# Editing an antibody Fv against a YheU family protein

The surface this Fv covers, on a YheU family protein from an unclassified Marinobacterium, centres on a glutamate-rich helix that ends in a leucine and a threonine. It continues into the following loop and strand and takes in a patch near the N-terminus.

Target: MIVPANMLSDDALRGMIEEFVTRDGTDYGEQEVSLEERVEEVREQILTGKALIMFDSKTETTTIIPAEDLAKIQQQNAEQASE

Starting Fv: VH: QVQLVQSGAEVKKPGSSVKVSCKASGYSSGKHIIHWVRQAPGQGLEWIGYIYLYKGTTEYNQKFKDKATITADESTNTAYMELSSLRSEDTAVYYCARQVGVLDYWGQGTLVTVSS VL: DIQMTQSPSTLSASVGDRVTITCSASSSVALFHWYQQKPGKAPKLLIYTASTLASGVPARFSGSGSGTEFTLTISSLQPDDFATYYCHQSSGGIFTFGQGTKVEVK

Folding the sequences together gives this model.
Amino acid sequence: MIVPANMLSDDALRGMIEEFVTRDGTDYGEQEVSLEERVEEVREQILTGKALIMFDSKTETTTIIPAEDLAKIQQQNAEQASE
Amino acid sequence: QVQLVQSGAEVKKPGSSVKVSCKASGYSSGKHIIHWVRQAPGQGLEWIGYIYLYKGTTEYNQKFKDKATITADESTNTAYMELSSLRSEDTAVYYCARQVGVLDYWGQGTLVTVSS
Amino acid sequence: DIQMTQSPSTLSASVGDRVTITCSASSSVALFHWYQQKPGKAPKLLIYTASTLASGVPARFSGSGSGTEFTLTISSLQPDDFATYYCHQSSGGIFTFGQGTKVEVK
Repeated sequence: MIVPANMLSDDALRGMIEEFVTRDGTDYGEQEVSLEERVEEVREQILTGKALIMFDSKTETTTIIPAEDLAKIQQQNAEQASE
Repeated sequence: QVQLVQSGAEVKKPGSSVKVSCKASGYSSGKHIIHWVRQAPGQGLEWIGYIYLYKGTTEYNQKFKDKATITADESTNTAYMELSSLRSEDTAVYYCARQVGVLDYWGQGTLVTVSS
Repeated sequence: DIQMTQSPSTLSASVGDRVTITCSASSSVALFHWYQQKPGKAPKLLIYTASTLASGVPARFSGSGSGTEFTLTISSLQPDDFATYYCHQSSGGIFTFGQGTKVEVK
């Protein structure tokens, strides 16, 4: 389910993005990109619609995906449902 | 209360340029997207491009990349659009609009008239 | 770029009519919206994310669809509803409006 960005306060949006960019605890190289830079890159993508906030009701989790990936998932689901 | 206030109407001669402003109020930061959209008389809406005020990054409709230049002053929450080499077909109302996922707030429009 | 095509371009209707406007996209769209515009005014957000009514929009408006086919319905047309309606997609950072549908008095 798409969570529209306009339903989130600025603080809620930032918190969600921060959780997303730190979720795996991956070492990105200590001197390449700050947390703030990573957060702002993702924020711009969400605000412009290049990325979507998705809520999965089965796992009760939120994630962020490229908008192009949702189109692929929807097409795959439509092909399966037509059977 | 988010408001977008645009600069006033302009009358220009062919070959000249014009710069339209769009001031956003009701925000504490420049972490928002401002779009420019035009509407020629009796015509539909055309997307021109956007700017993310905080970073100054832009994206343009390919049709307008040689016509429009979008800039911003983050300290005043103001976006600008400059149209160059004006022709009569550039006569239109130019709107700015804020995006937070969707274009939820629109400026009042700026009429740019290009005539000799 | 994704092309958005509305149908019909012009629609003549009477108060009380059920009005249906369609919008077809040339490829699948994730973020789809409807706008209403009256002469001399800026467009107004009507429906976002295909089916969610914007604040203050009357319940007679509804939206549906996904992928490439989207529909705006006015269940019982009111005098305030004579306007031009635009579909809009914002997926992938490229923005496309439909050509518009003018709903005018019969």

All structures and outcomes here are computed predictions, and none has been tested experimentally. Binder residues carry H: or L: for the heavy or light chain, target residues have no prefix, and numbering is sequential along each chain.

At the start, CDR-H1 and CDR-H2 lie along the helix around Glu40 and Glu44, CDR-H3 spans Asn6 and Leu47, and CDR-L3 meets the loop at Gly49. Each design is built from and compared with the best one so far, called the parent.

## 1. H:H32Y + H:Y54K

This pair is predicted to be neutral. In CDR-H1, H:Tyr32 only grazes Leu47, as the histidine does, and in CDR-H2, H:Lys54 takes over the tyrosine's packing against Glu40. Nearby, H:Lys31 loses its salt bridge to Glu40 at no evident net cost.

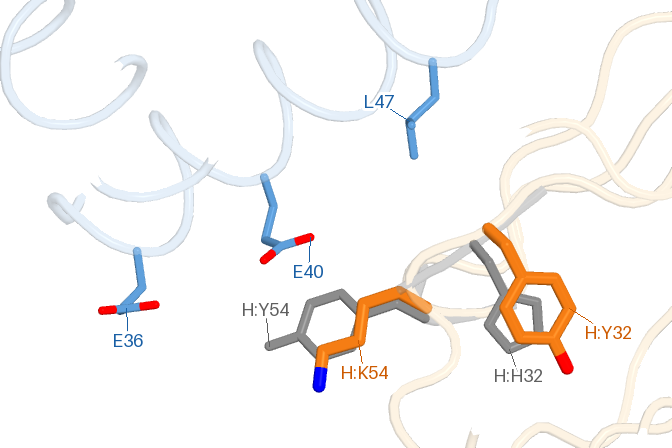
H:Y54K and H:H32Y near Glu36, Glu40 and Leu47, with old side chains gray, new ones orange and target residues blue. Throughout, dashed lines are the polar contacts of just the one model drawn; the discussion ignores those that don't recur across predictions.

## 2. H:Y50R + L:G92A

The design comes out level with the parent. H:Arg50 keeps the contact with Thr48 and gains a salt bridge to Glu44, but trades a hydrogen bond to Lys50 for a close approach of like charges, so the effects may cancel. L:Ala92 preserves the backbone hydrogen bond to Gly49.

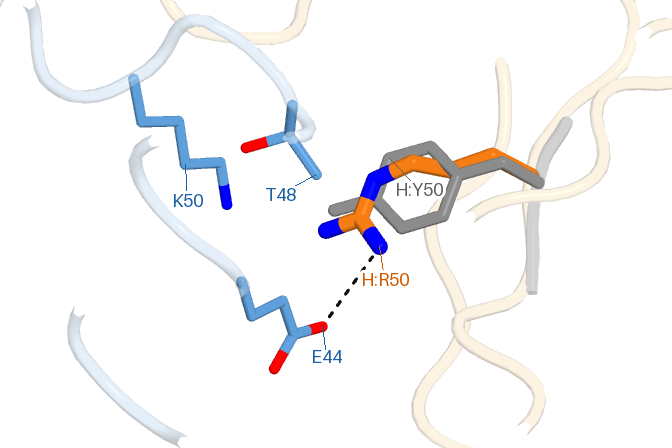
H:Y50R beside Glu44, Thr48 and Lys50.

## 3. H:Y54N + L:G92R

Predicted affinity is essentially unchanged. H:Asn54 hydrogen-bonds to Glu40 where the tyrosine packs against it. In CDR-L3, L:Arg92 keeps the backbone bond to Gly49 and reaches Glu68, which suggests there is room for a long side chain.

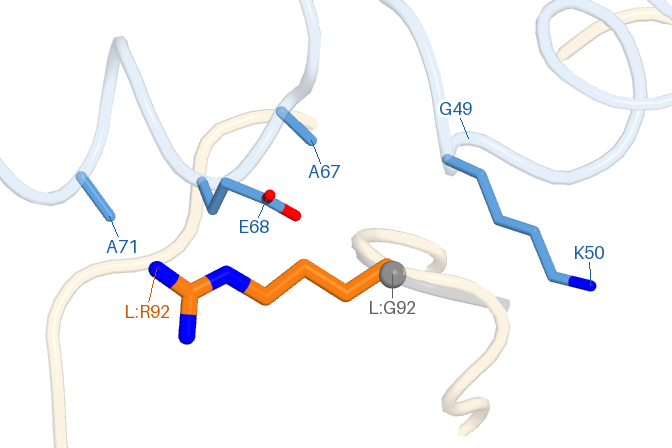
L:G92R with Gly49, Lys50 and Glu68.

## 4. H:Y52H + L:G92R

These edits are neutral in silico. H:His52 retains the tyrosine's hydrogen bond to Glu40 and its packing on Glu44, so a smaller polar ring seems able to do the job. L:Arg92 again touches Glu68, while H:Lys31 loses its Glu40 salt bridge.

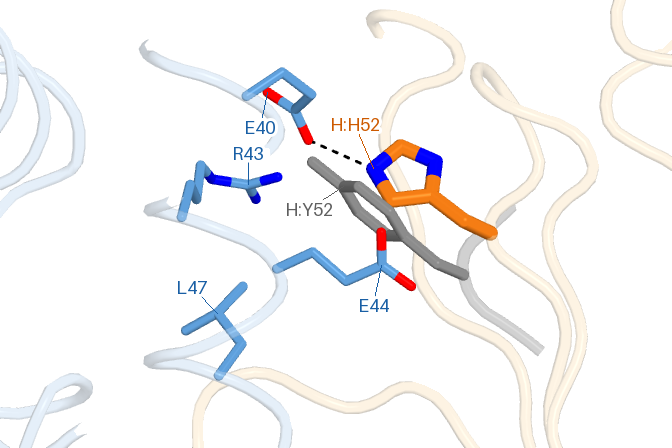
H:Y52H against Glu40, Arg43 and Glu44.

## 5. H:Y54K + H:V100A

The prediction puts this design alongside the parent. Shortening H:Val100 in CDR-H3 gives up Ala5 and Leu47, but the alanine stays against Asn6 and adds a backbone hydrogen bond to it, perhaps in compensation. H:Lys54 again rests on Glu40 without forming a salt bridge.

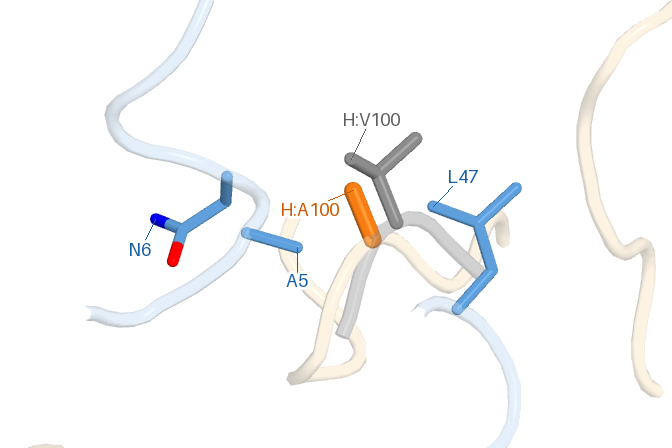
H:V100A near Ala5, Asn6 and Leu47.

## 6. H:G101K + L:S90F

Together these are predicted to be neutral. H:Lys101 gains a salt bridge to Asp10, a hydrogen bond to the Leu8 backbone and packing on Asn6 and Leu47. L:Phe90 covers Leu47 and Thr48, whereas the serine hardly reaches the target. Losing the glycine's backbone bond to Leu47, along with the H:Ile33 contact on Thr48, may offset these additions.

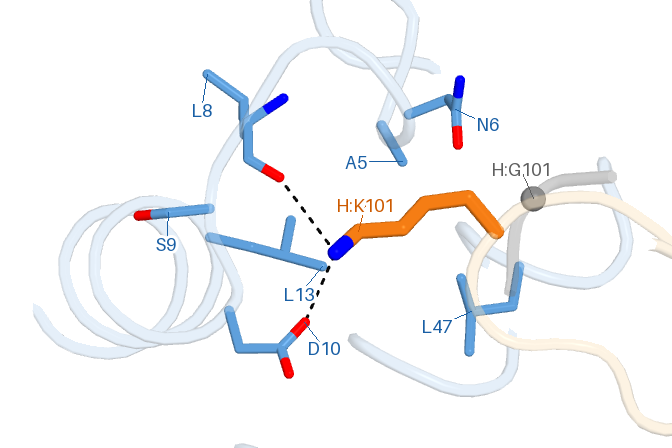
H:G101K near Asn6, Leu8, Asp10 and Leu47, with the old binder overlaid on the new pose.

## 7. H:V100N + L:S91L

This design outperforms the parent in silico and takes its place. Where L:Ser91 only skims the surface, the leucine packs against Leu52 and Ala67. H:Asn100 keeps Asn6 but releases Ala5 and Leu47, and H:Lys55 loses its salt bridge to Glu44. Burying a hydrophobic patch is a plausible source of the gain, though neither edit is tested alone.

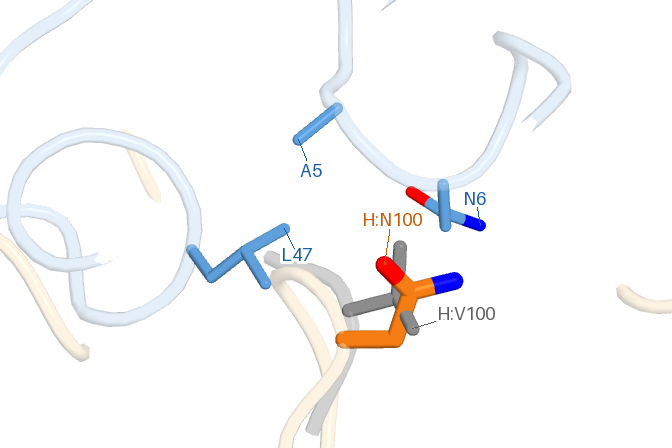
H:V100N beside Ala5, Asn6 and Leu47.

## 8. H:K31R + H:I33F

Predicted affinity falls relative to the new parent. H:Arg31 keeps the salt bridge to Glu40 but not the one to Glu36. H:Phe33 touches Glu44, Leu47 and Thr48 just as the isoleucine does, yet the hydrogen bonds from H:Tyr50 to Lys50 and from H:Gly101 to Leu47 disappear. The larger ring may be displacing its neighbours.

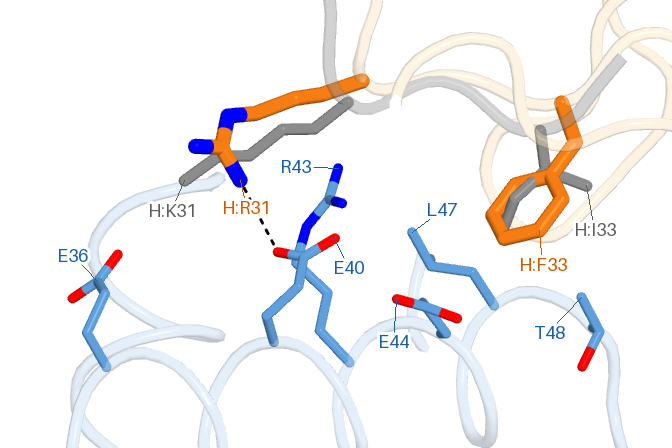
H:K31R and H:I33F along Glu36, Glu40, Glu44, Leu47 and Thr48.

## 9. L:A30V + L:G93L

The pair comes out behind in the prediction. Both positions go from marginal contact to packing, L:Val30 on Leu70 and Ala71 and L:Leu93 on Lys50. However, L:Leu91 comes off Leu52, so the added bulk may cost a more useful contact than it supplies.

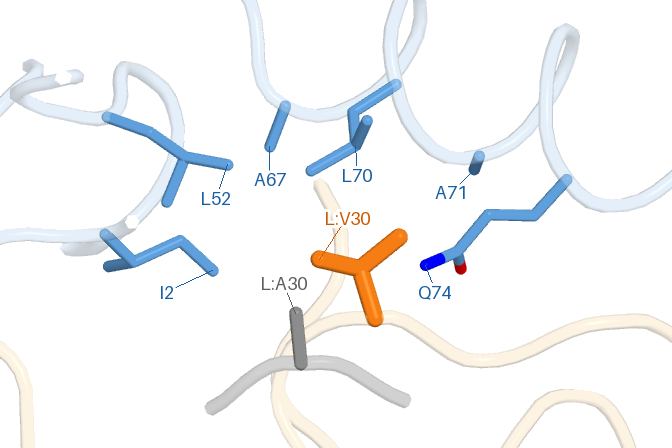
L:A30V near Leu52, Leu70 and Ala71.

## 10. H:Y50P + L:G93D

This combination is predicted to be strongly deleterious. The complex cannot be modelled reliably, so there are no new contacts to interpret. Proline cannot reproduce the tyrosine's hydrogen bond to Lys50 and may distort CDR-H2, while aspartate may fit poorly where L:Gly93 approaches the target loop.

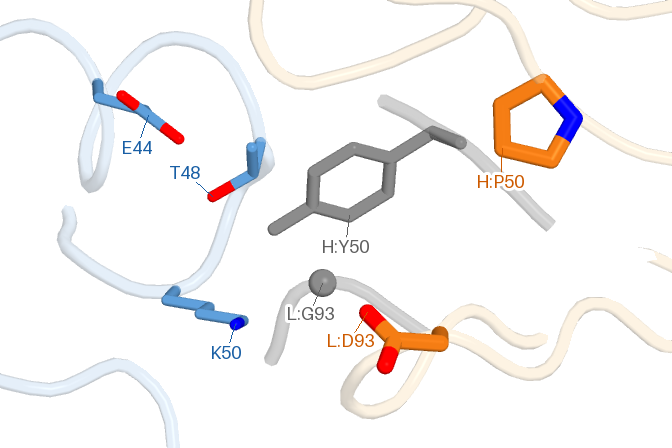
H:Y50P and L:G93D with Glu44, Thr48 and Lys50.

## 11. H:N100L + H:V102A

The design underperforms in silico. H:Leu100 holds Asn6 and regains Leu47, but H:Ala102 scarcely reaches Asn6, against which the valine packs. L:Tyr48 also loses a contact with Met7. Thinner coverage of the N-terminal patch is one possible explanation.

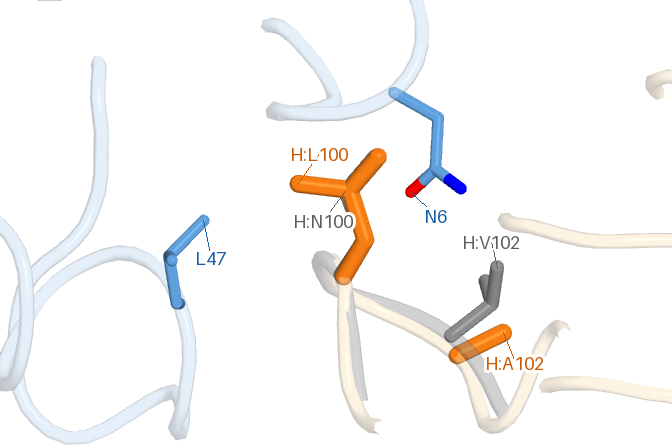
H:N100L and H:V102A beside Asn6 and Leu47.

## 12. L:S28D + L:T49I

Predicted affinity holds steady. Neither serine nor aspartate at L:28, in CDR-L1, makes a lasting target contact. In CDR-L2, L:Ile49 sits on Pro4 much as the threonine does, leaving the interface little changed.

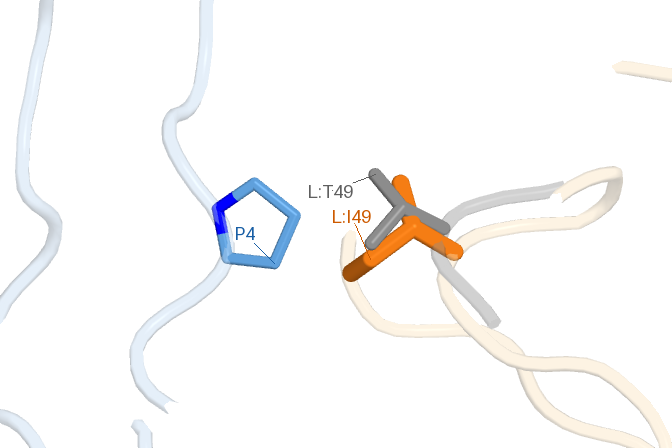
L:T49I next to Pro4.

## 13. H:E59D + L:S28L

This design ties with the parent in the prediction. H:Asp59 is shorter than the glutamate but still forms the salt bridge to Lys50. L:Leu28 picks up Gln74, a peripheral contact that brings no apparent benefit in this pairing.

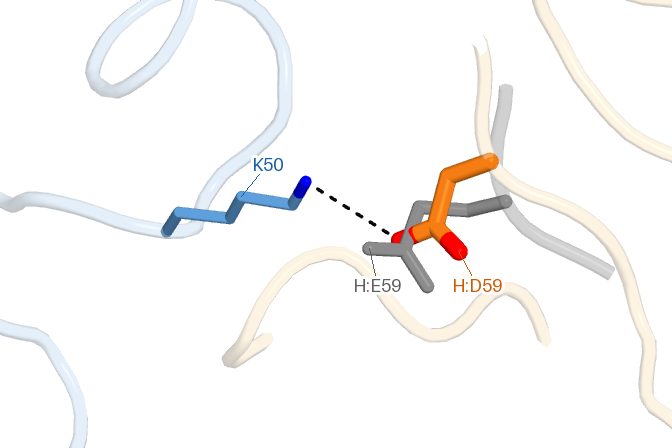
H:E59D next to Lys50.

## 14. H:K31W + L:G92E

These edits are predicted to be deleterious. H:Trp31 forfeits the lysine's salt bridges to Glu36 and Glu40 and only brushes Leu47. L:Glu92 loses the backbone bond to Gly49 and puts negative charge near Glu68. H:Val102 and L:Tyr48 also leave Asn6, and either edit could be responsible.

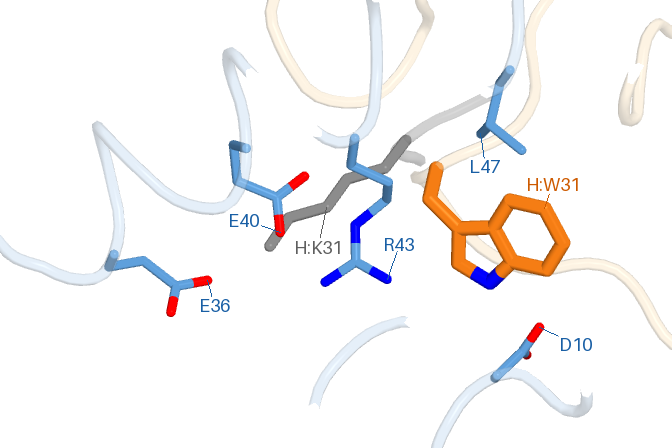
H:K31W with Glu36, Glu40, Arg43 and Leu47.

## 15. H:T57K + H:Q99L

Predicted affinity rises, and this design becomes the parent. H:Lys57 replaces the threonine's hydrogen bond to Glu44 with a salt bridge and packing, despite lying near Lys50. H:Leu99 keeps Thr48 but drops the glutamine's contacts with Leu47. Elsewhere, H:Lys55 pairs with Glu37 and L:Gly93 gains a backbone bond to Thr48, while H:Lys31 loses Glu36. Better charge matching along the helix is a reasonable inference, but the two edits cannot be separated.

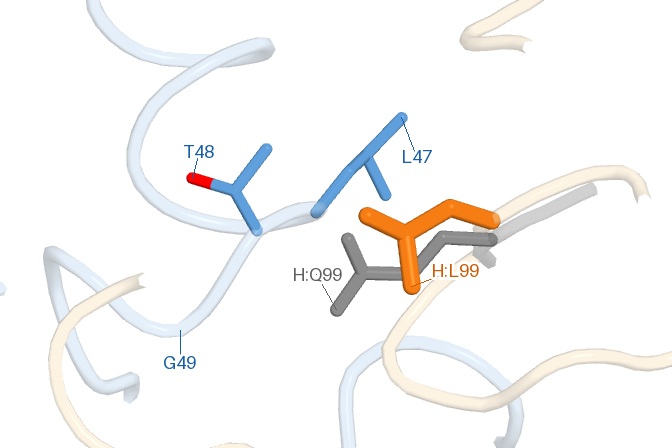
H:Q99L near Leu47, Thr48 and Gly49.

## 16. H:Y54F + L:A54M

The result is neutral in silico. H:Phe54 lies on Glu40 like the tyrosine, suggesting that the hydroxyl is dispensable. Position L:54, in CDR-L2, has no consistent target contact as alanine or methionine.

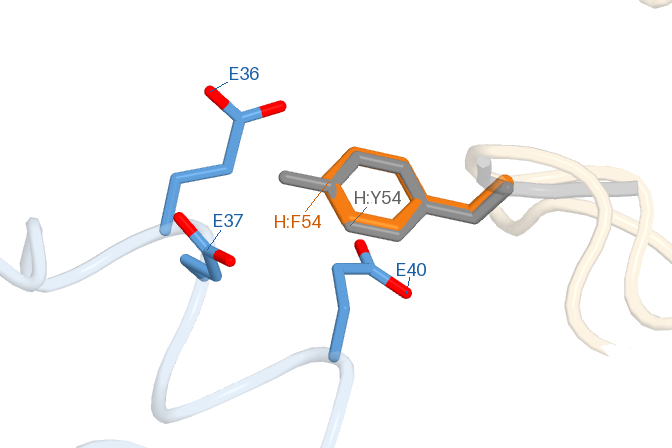
H:Y54F beside Glu36, Glu37 and Glu40.

## 17. H:H32Y + H:I33F

This design comes out far behind in the prediction. H:32 makes no stable contact before or after, and H:Phe33 keeps the isoleucine's partners. However, H:Tyr50 loses its hydrogen bonds to Glu44 and Lys50, and H:Tyr54 leaves Glu40. Since H:H32Y belongs to a neutral pair in design 1 and H:I33F to a deleterious one in design 8, crowding by the phenylalanine is the likelier cause.

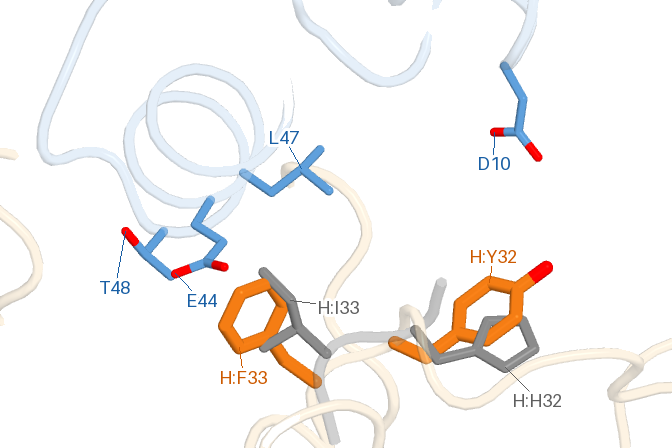
H:I33F and H:H32Y with Asp10, Glu44, Leu47 and Thr48.

## 18. H:L99F + L:Y48D

Predicted affinity falls sharply. H:Phe99 adds Leu47 to its Thr48 contact, but H:Gly101 loses its backbone bond to Leu47 and H:Asn100 leaves Asn6. In the framework, L:Asp48 hydrogen-bonds to Asn6 in place of the tyrosine's packing on Pro4 and Asn6. A shifted CDR-H3, the missing aromatic surface or both could account for the drop.

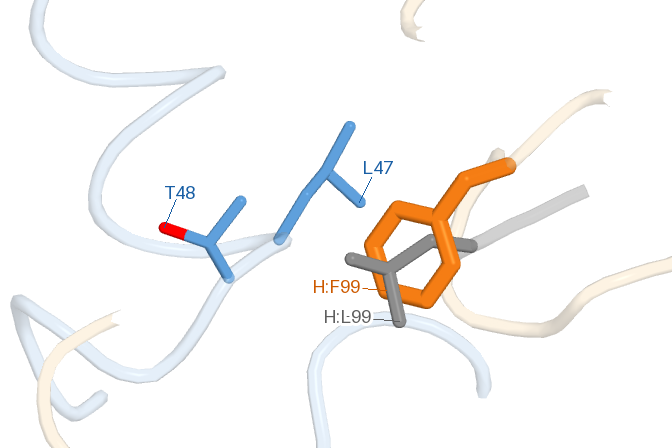
H:L99F against Leu47 and Thr48.

## What this target wants from a binder

The best overall is design 15, which carries H:T57K + H:Q99L + H:V100N + L:S91L. It far outperforms the starting Fv in silico, with moderate confidence in its modelled interface.

Final Fv: VH: QVQLVQSGAEVKKPGSSVKVSCKASGYSSGKHIIHWVRQAPGQGLEWIGYIYLYKGKTEYNQKFKDKATITADESTNTAYMELSSLRSEDTAVYYCARLNGVLDYWGQGTLVTVSS VL: DIQMTQSPSTLSASVGDRVTITCSASSSVALFHWYQQKPGKAPKLLIYTASTLASGVPARFSGSGSGTEFTLTISSLQPDDFATYYCHQSLGGIFTFGQGTKVEVK

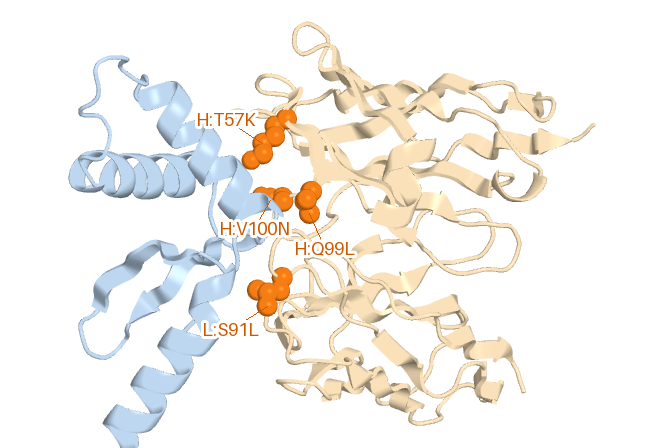
The final complex, with the target pale blue, the binder pale orange and side chains that differ from the start as orange spheres.

Along the acidic helix, the predictions favor positive charges and polar rings: H:Lys57 at Glu44, H:Lys55 at Glu37, H:Tyr52 at Glu40 and Arg43, and H:Tyr50 between Glu44 and Lys50. Either acidic residue at H:59 can pair with Lys50, and H:54 accepts varied side chains.

Around the end of the helix, they favor medium-sized aliphatic residues, with H:Ile33 on Leu47 and Thr48, H:Leu99 on Thr48 and L:Leu91 on Leu52. L:Phe95 also covers Thr48, while H:Gly101, L:Gly93 and L:Gly92 make backbone bonds to Leu47, Thr48 and Gly49, respectively. At Pro4 and Asn6, they favor keeping the packing supplied by L:Tyr48 and H:Val102.

Because every edit comes in a pair, the warnings are inferences. The predictions argue against phenylalanine at H:33 or H:99, proline at H:50, tryptophan at H:31, acidic residues at L:48, L:92 or L:93, and added bulk at L:30 and L:93 together. They also give little reward to new contacts that displace existing packing or hydrogen bonds.